User: The target is a YgjP-like metallopeptidase domain-containing protein from Candidatus Uhrbacteria: MMLHFLGRRYAVCPRTAFDERYIWLEGEACHIVTPVTQEEHVQRCVDRWVEREARVYLTQRVRALSQETSWHVKRVSFRRQSTIWGSCSSAKNLSLNLHLIHVDPLLIDYVLIHELAHTVEMNHSRAFWRLVGQYCPEYPQRKRELVRVHREIKEEANMV

The starting design is an 83-residue minibinder: MSRRRRARRRFRRKARESKRETRESVRENGLDGEFYILFDPDGNPLTAVSAFGPDFEEDFVELYEEYGISEEDAREYVRVIRE

The two are predicted to dock like this:
């Protein structure tokens, strides 16, 4: 069982403990202490932990980038969508895919800057891409890397 | 002319304009990807979406339903986006 977290891979290492449940990353391992070490239970625990970490990380990162760009965001929400990295509503509400937590922070930043730019340009015109390029000049490369990394993570998860 | 029919025409026009603009700018910037603007029945932008797969129908329908658009209408709007 493997976890991809912020662009790094961790082997999930379960250990049984009575009445204790906590998770931490150290070296190349994702350590989990839980009363039940059945694989499905461990997977659910790791998934819940990853969701909590993703919400914290992405919220903090959006806040920092919003401040850096001076592009105002009204609200941040989170989804698990199979085909969408993110969206920005006309009311400046951002929705982010929790699966973003699996990729490198530079790729996460590209997605966040992209969605933040929609608070200024609700289109995909040349002007929109100029906004993205101001804060992420490597965005064509970041987009290609994001596609590649996502494919690799999905393929590794399906291998037996 | 019904309200639904007028809304469909406005949506189709906006969707076509957005797709042309997006495709031109994506090509100019050396990008490859799925970028969309979802419009409401009045032709106003509702949300900009960064997709990473071609099977986006269910995700887009879900988004439209959150804005109060019926499943029937949402599926029709998504079909237009695919065209």
């Amino acid at each position: 069982m493997m976890l991809h977290f912020l662009g790094r891979r961790y082997a999930v290492c379960p250990r049984t403990a009575f009445d204790e449940r906590y998770i931490w990353l150290e070296g190349e391992a994702c350590h989990i202490v839980t009363p039940v070490t059945q694989e499905e239970h461990v997977q659910r625990c790791v998934d819940r932990w990853v969701e909590r970490e993703a919400r914290v990380y992405l919220t903090q990162r959006v806040r920092a980038l919003s401040q850096e760009t001076s592009w105002h965001v009204k609200r941040v929400s989170f989804r698990r969508q199979s085909t969408i990295w993110g969206s920005c509503s006309s009311a400046k509400n951002l929705s982010l895919n929790l699966h973003l937590i699996h990729v490198d922070p530079l790729l996460i930043d590209y997605v966040l800057i992209h969605e933040l730019a929609h608070t200024v340009e609700m289109n995909h015109s040349r002007a929109f891409w100029r906004l993205v390029g101001q804060y992420c000049p490597e965005y064509p490369q970041r987009k290609r890397e994001l596609v590649r990394v996502h494919r690799e993570i999905k393929e590794e998860a399906n291998m037996v | 002319m019904s309200r639904r029919r007028r809304a469909r025409r406005r949506f189709r026009r906006k969707a076509r304009e957005s797709k042309r603009e997006t495709r031109e700018s994506v090509r100019e910037n050396g990008l490859d990807g799925e970028f969309y603007i979802l419009f409401d029945p009045d032709g106003n932008p509702l949300t900009a979406v960064s997709a990473f797969g071609p099977d986006f129908e269910e995700d887009f329908v879900e988004l439209y339903e959150e804005y109060g658009i019926s499943e029937e209408d949402a599926r029709e709007y998504v079909r237009v986006i695919r065209e």

How does it sit?

Expert: Its second strand pairs with the target's backbone along W85 to S90. Its first helix lies by target H124 and W129, and its second by I84 and R79. All structures and binding changes here are computed, not measured.

User: What happens to affinity with binder swaps A48R, S50G and A51Y? A48 and S50 pair with the target strand, S50 also hydrogen-bonds to target H114 and E115, and A51 grazes target T83 and I84.

Expert: Predicted affinity falls sharply. No reliable binding arrangement emerges; perhaps added bulk and a flexible glycine disrupt the pairing.

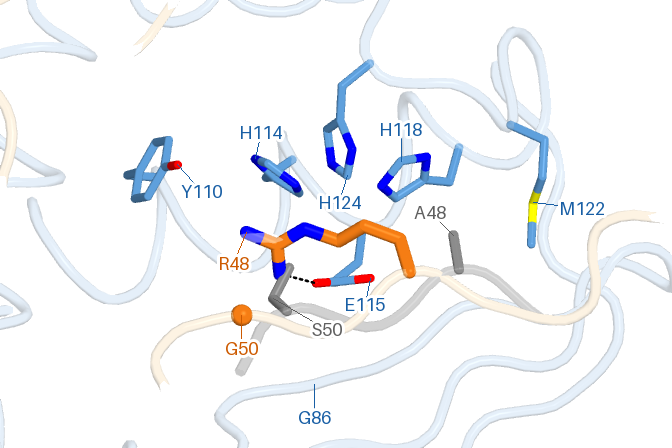
A48R and S50G near target H114, E115 and H118, with old side chains gray, new ones orange and target residues blue. Only one of the repeated predictions is pictured each time, with dashes for its possible hydrogen bonds; the description keeps to bonds found in a majority of the models.

User: What's the verdict on F60Q? F60 rests against target I84.

Expert: Unfavorable: weaker predicted binding. Glutamine hardly reaches I84, which probably prefers hydrophobic cover.

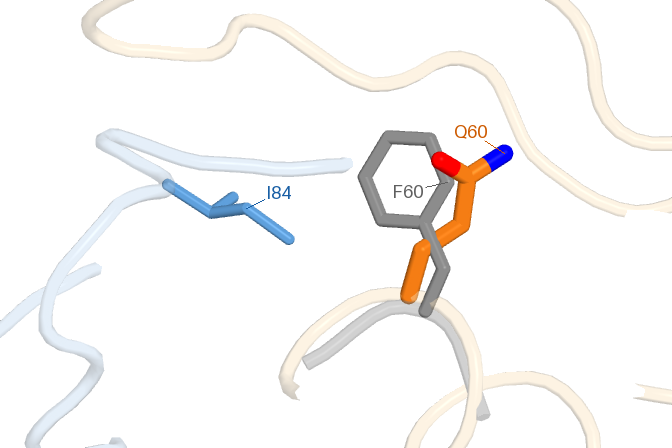
F60Q beside target I84.

User: Could G30L, F52L and E66M tighten the hold? G30 skims target R144, F52 contacts target S82 through W85 and H150, and E66 salt-bridges target R79.

Expert: No, the modelled hold loosens. L30 finds no lasting partner, L52 keeps only W85 and its backbone bond to T83, and M66 touches R79 without a charge. Lost packing or the lost bridge could be responsible.

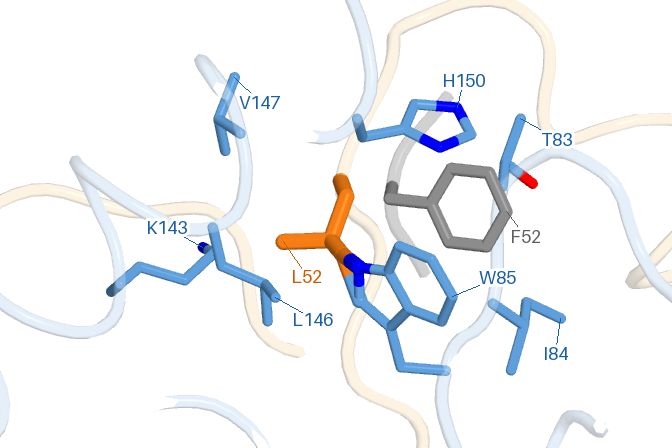
F52L near target T83, W85 and H150.

User: How does affinity respond to D32R? D32's backbone hydrogen-bonds to target K143.

Expert: Predicted affinity holds steady, and the swap is not kept. R32 merely brushes K143, suggesting that bond contributes little.

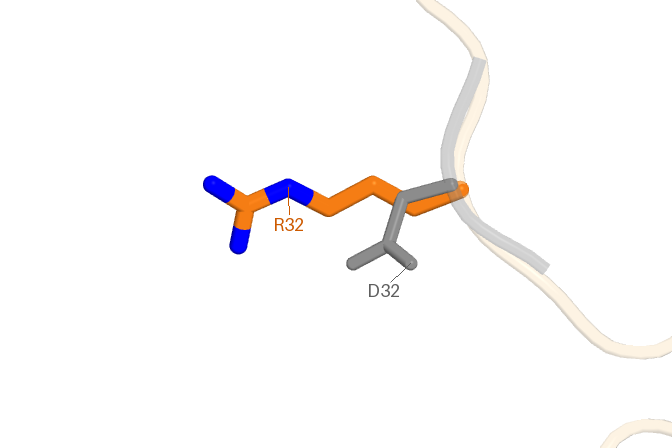
D32R, with no target residue close enough to draw.

User: What's the verdict on L31F with I37M? L31 nestles against target W129, Y139 and P140, and I37 against target M122 through H124.

Expert: Much weaker predicted binding. This candidate has no dependable placement, so contacts cannot explain the loss.

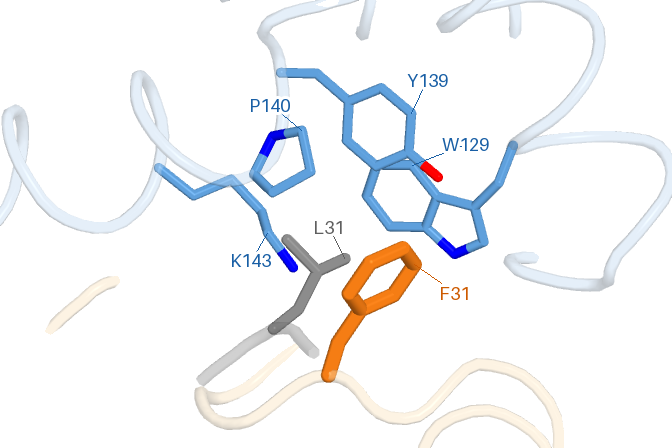
L31F near target W129, Y139 and P140.

User: Could D32P and E66K tighten the hold? The old residues bond to target K143 and R79, respectively.

Expert: No, a looser hold is predicted. P32 loses the backbone bond, and K66 puts a positive charge beside R79, probably repelling it.

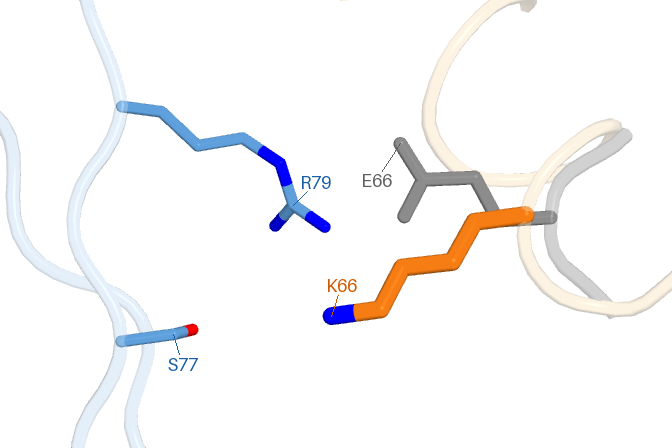
E66K near target S77 and R79.

User: What happens to affinity with S50M? Besides pairing backbones, the serine hydrogen-bonds to target H114 and E115.

Expert: Predicted affinity rises greatly, making this candidate the running best. M50 keeps the pairing and settles against target W85, Y110, V111 and H114. It likely fills a largely hydrophobic pocket that serine leaves open.

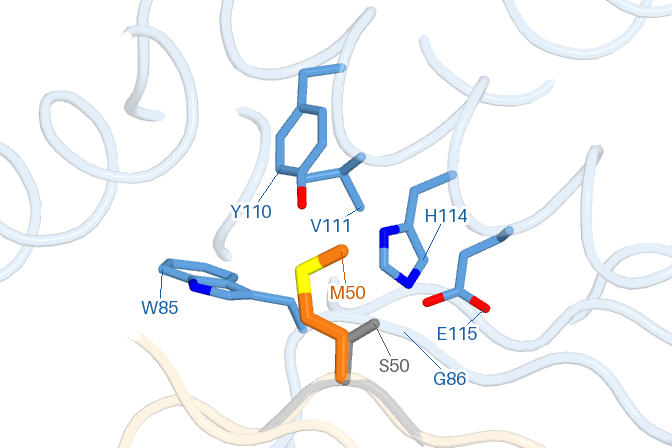
S50M among target W85, Y110, V111 and H114.

User: On that design, what's the verdict on F35Y? F35 touches target H114, H124, W129 and K143.

Expert: Unfavorable: computed binding weakens. Y35 and binder L31 both lose contact with K143. The added hydroxyl may fit this site poorly.

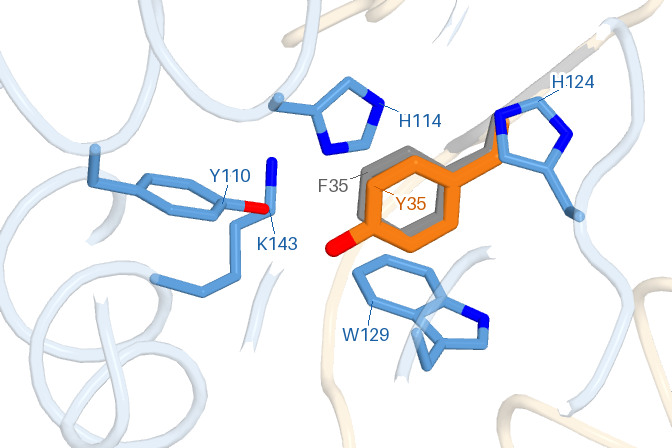
F35Y among target H114, H124, W129 and K143.

User: Could F56N and L63E tighten the hold? F56 grazes target T83, and L63 target R79, Q81 and I84.

Expert: No, the predicted hold loosens. N56 bonds to target S82, and E63 to target R79, Q81 and S87, but binder P45 and T47 lose hydrogen bonds. The gains may not repay those losses and the cost of stripping water from polar groups.

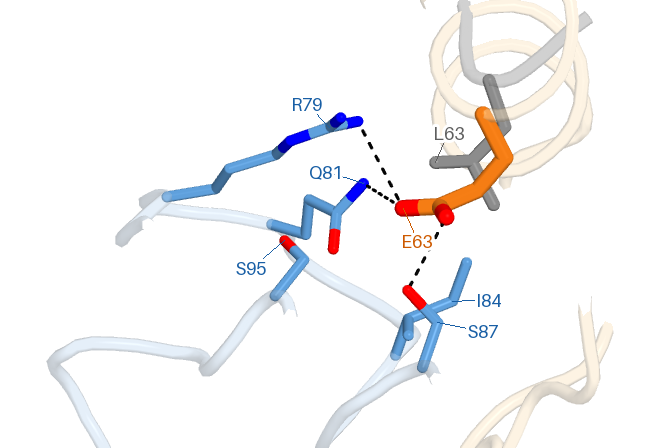
L63E near target R79, Q81 and S87.

User: What do T47Q and G53S do to affinity? T47 bonds to target C88's backbone and touches S89, while G53 skims target T83.

Expert: Predicted affinity rises, and both join S50M in the running best. Q47 bonds to target S87 and lies along S87 to S89, while S53 meets T83. Either closer fit could account for it.

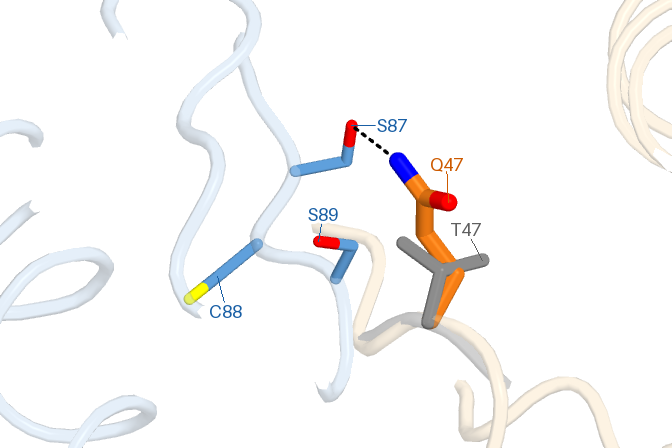
T47Q along target S87, C88 and S89.

User: What's the verdict on G33P, A51V and F56Y? G33 just reaches target K143, A51 target T83 and I84, and F56 target T83.

Expert: Weaker predicted binding. None gains a firm contact, and binder D32 loses its bond to K143, possibly because proline reshapes the loop.

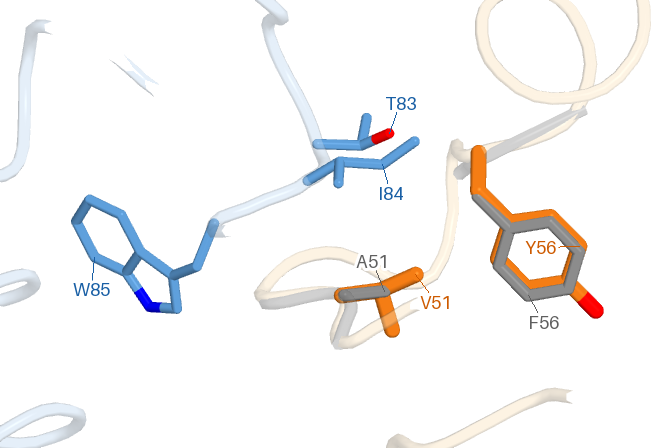
A51V and F56Y near target T83, I84 and W85.

User: Could F35Y with A51V tighten the hold? F35 sits among the target's rings and K143, while A51 makes only glancing contact.

Expert: No, a looser hold is expected. Y35 bonds to target Y110 but again loses K143, and V51 stays peripheral. Even with a partner, the hydroxyl seems not to pay.

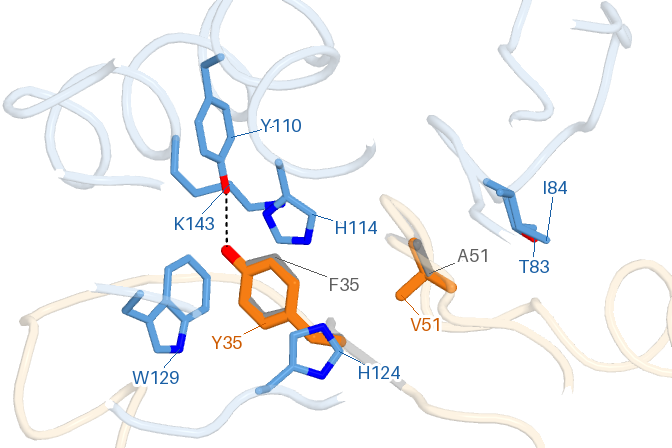
F35Y and A51V with target I84, Y110, H114 and K143.

User: What happens to affinity with S25Y and F52R? S25 hydrogen-bonds to target H124 and W129, and F52 covers target S82 through W85 and H150.

Expert: Computed affinity holds steady, so the running best stands. Y25 trades serine's bonds for packing and a bond to target Y139, which binder N29 releases. R52 loses H150 but bonds to target S82 and H99. Gains and losses may cancel.

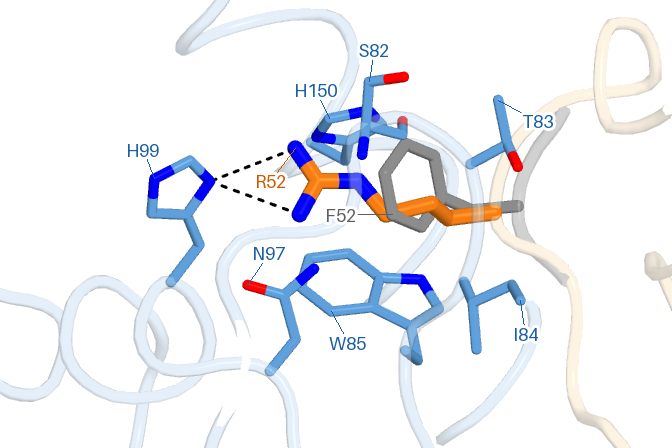
F52R near target S82, W85, H99 and H150.

User: What's the verdict on S25T, I37V and F56Y? S25 makes those same bonds, I37 touches target M122 through H124, and F56 brushes target T83.

Expert: Favorable: stronger predicted binding, and all three carry forward. T25 keeps serine's bonds and adds packing against target S125, R126 and W129, while V37 and Y56 make scant contact. Threonine's extra methyl is a plausible cause, though no candidate isolates it.

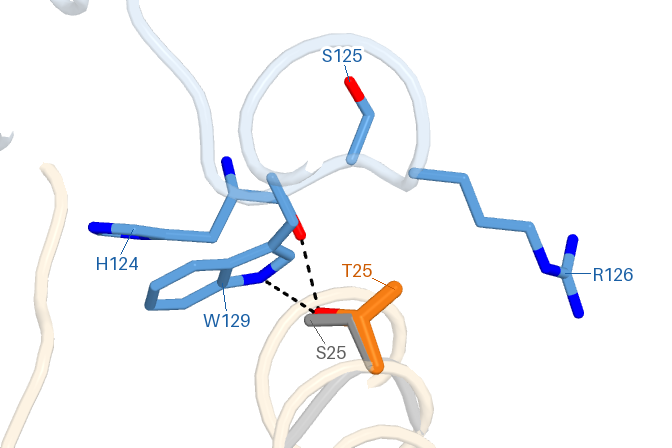
S25T beside target H124, S125, R126 and W129.

User: Could E28D and L31F tighten the hold? E28 salt-bridges target R126, and L31 touches target W129, Y139, P140 and K143.

Expert: No, the modelled hold is far looser. Both keep their partners, so contacts explain little. L31F also features in an earlier large loss, hinting that its ring is too bulky.

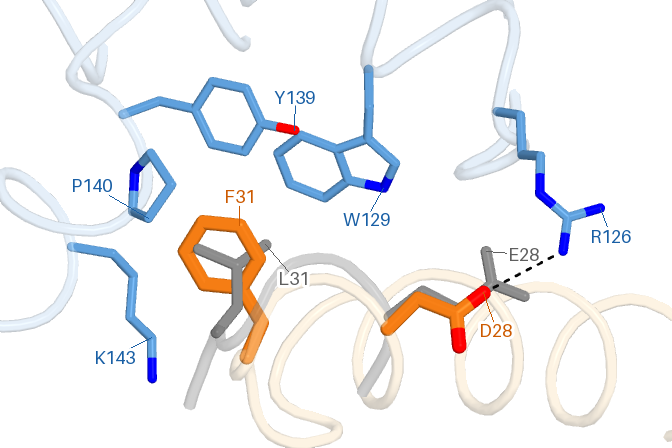
L31F and E28D near target R126, W129 and Y139.

User: How does affinity respond to N29L and Q47E? N29 bonds to target Y139, and Q47 to target S87.

Expert: Predicted affinity stays similar, and neither is kept. L29 shifts to target W129, while E47 retains glutamine's contacts, suggesting shape matters more there than charge.

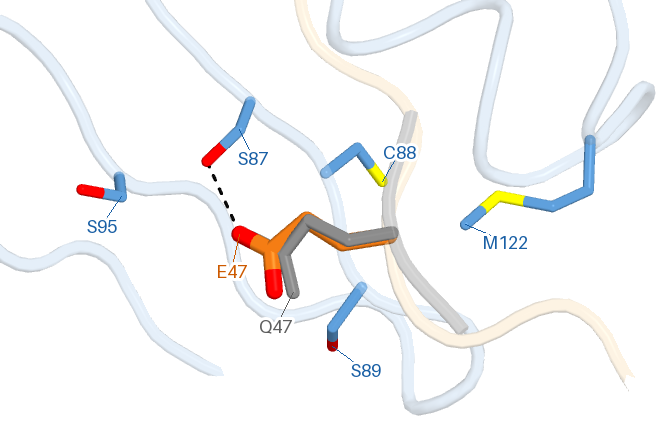
Q47E along target S87, C88 and S89.

User: What's the verdict on F35M, A48S and F52L? F35 lies among the target's rings, A48 pairs with target C88 and touches H118 and M122, and F52 covers the stretch around target I84.

Expert: Strongly unfavorable: much weaker predicted binding. Most contacts persist, though S48 loses M122 and adds a bond to C88. That hardly explains the drop; perhaps the aromatic rings fill their sites better.

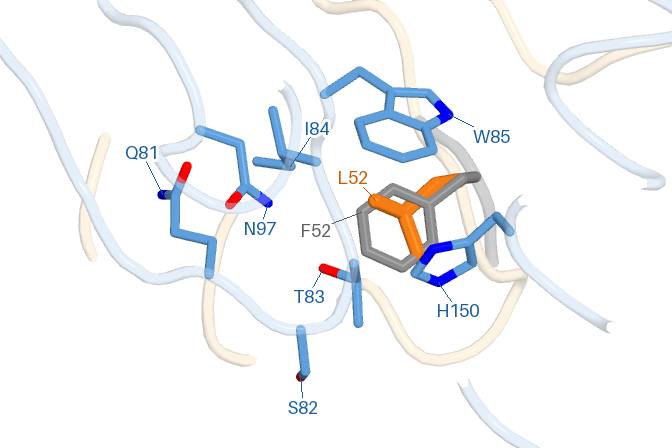
F52L near target T83, I84, W85 and H150.

User: Which design comes out best, and what does this target want?

Expert: The best carries S25T, I37V, T47Q, S50M, G53S and F56Y, and is predicted to bind far better than the start: MSRRRRARRRFRRKARESKRETRETVRENGLDGEFYVLFDPDGNPLQAVMAFSPDYEEDFVELYEEYGISEEDAREYVRVIRE

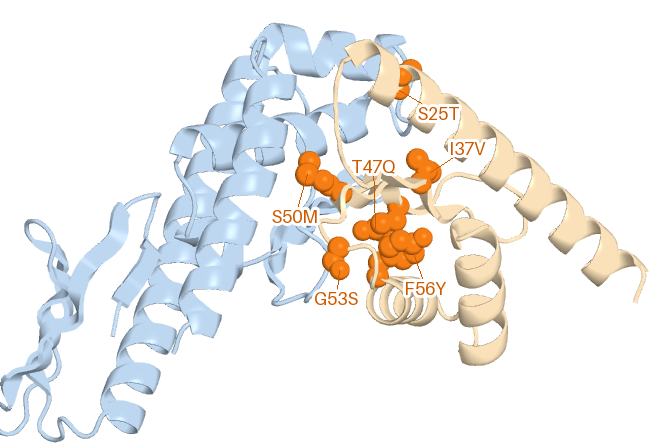
The final complex, with the target pale blue, the binder pale orange and changed side chains as orange spheres.

The predictions favor a binder strand that pairs with the target through positions 46, 48 and 50, with methionine at 50 reaching toward target W85, Y110 and V111. That is the only gain traced to a single swap. Threonine at 25 and glutamine at 47, favored alongside other swaps, each combine hydrogen bonding with packing.

They also favor keeping binder L31, F35, F52 and F60 for hydrophobic contact, and acidic E66 opposite target R79. They disfavor tyrosine at 35 and glutamine at 60. On the less certain evidence of combined swaps, they also argue against phenylalanine at 31, leucine at 52, losing the negative charge at 66, and enlarging the alanines at 48 and 51.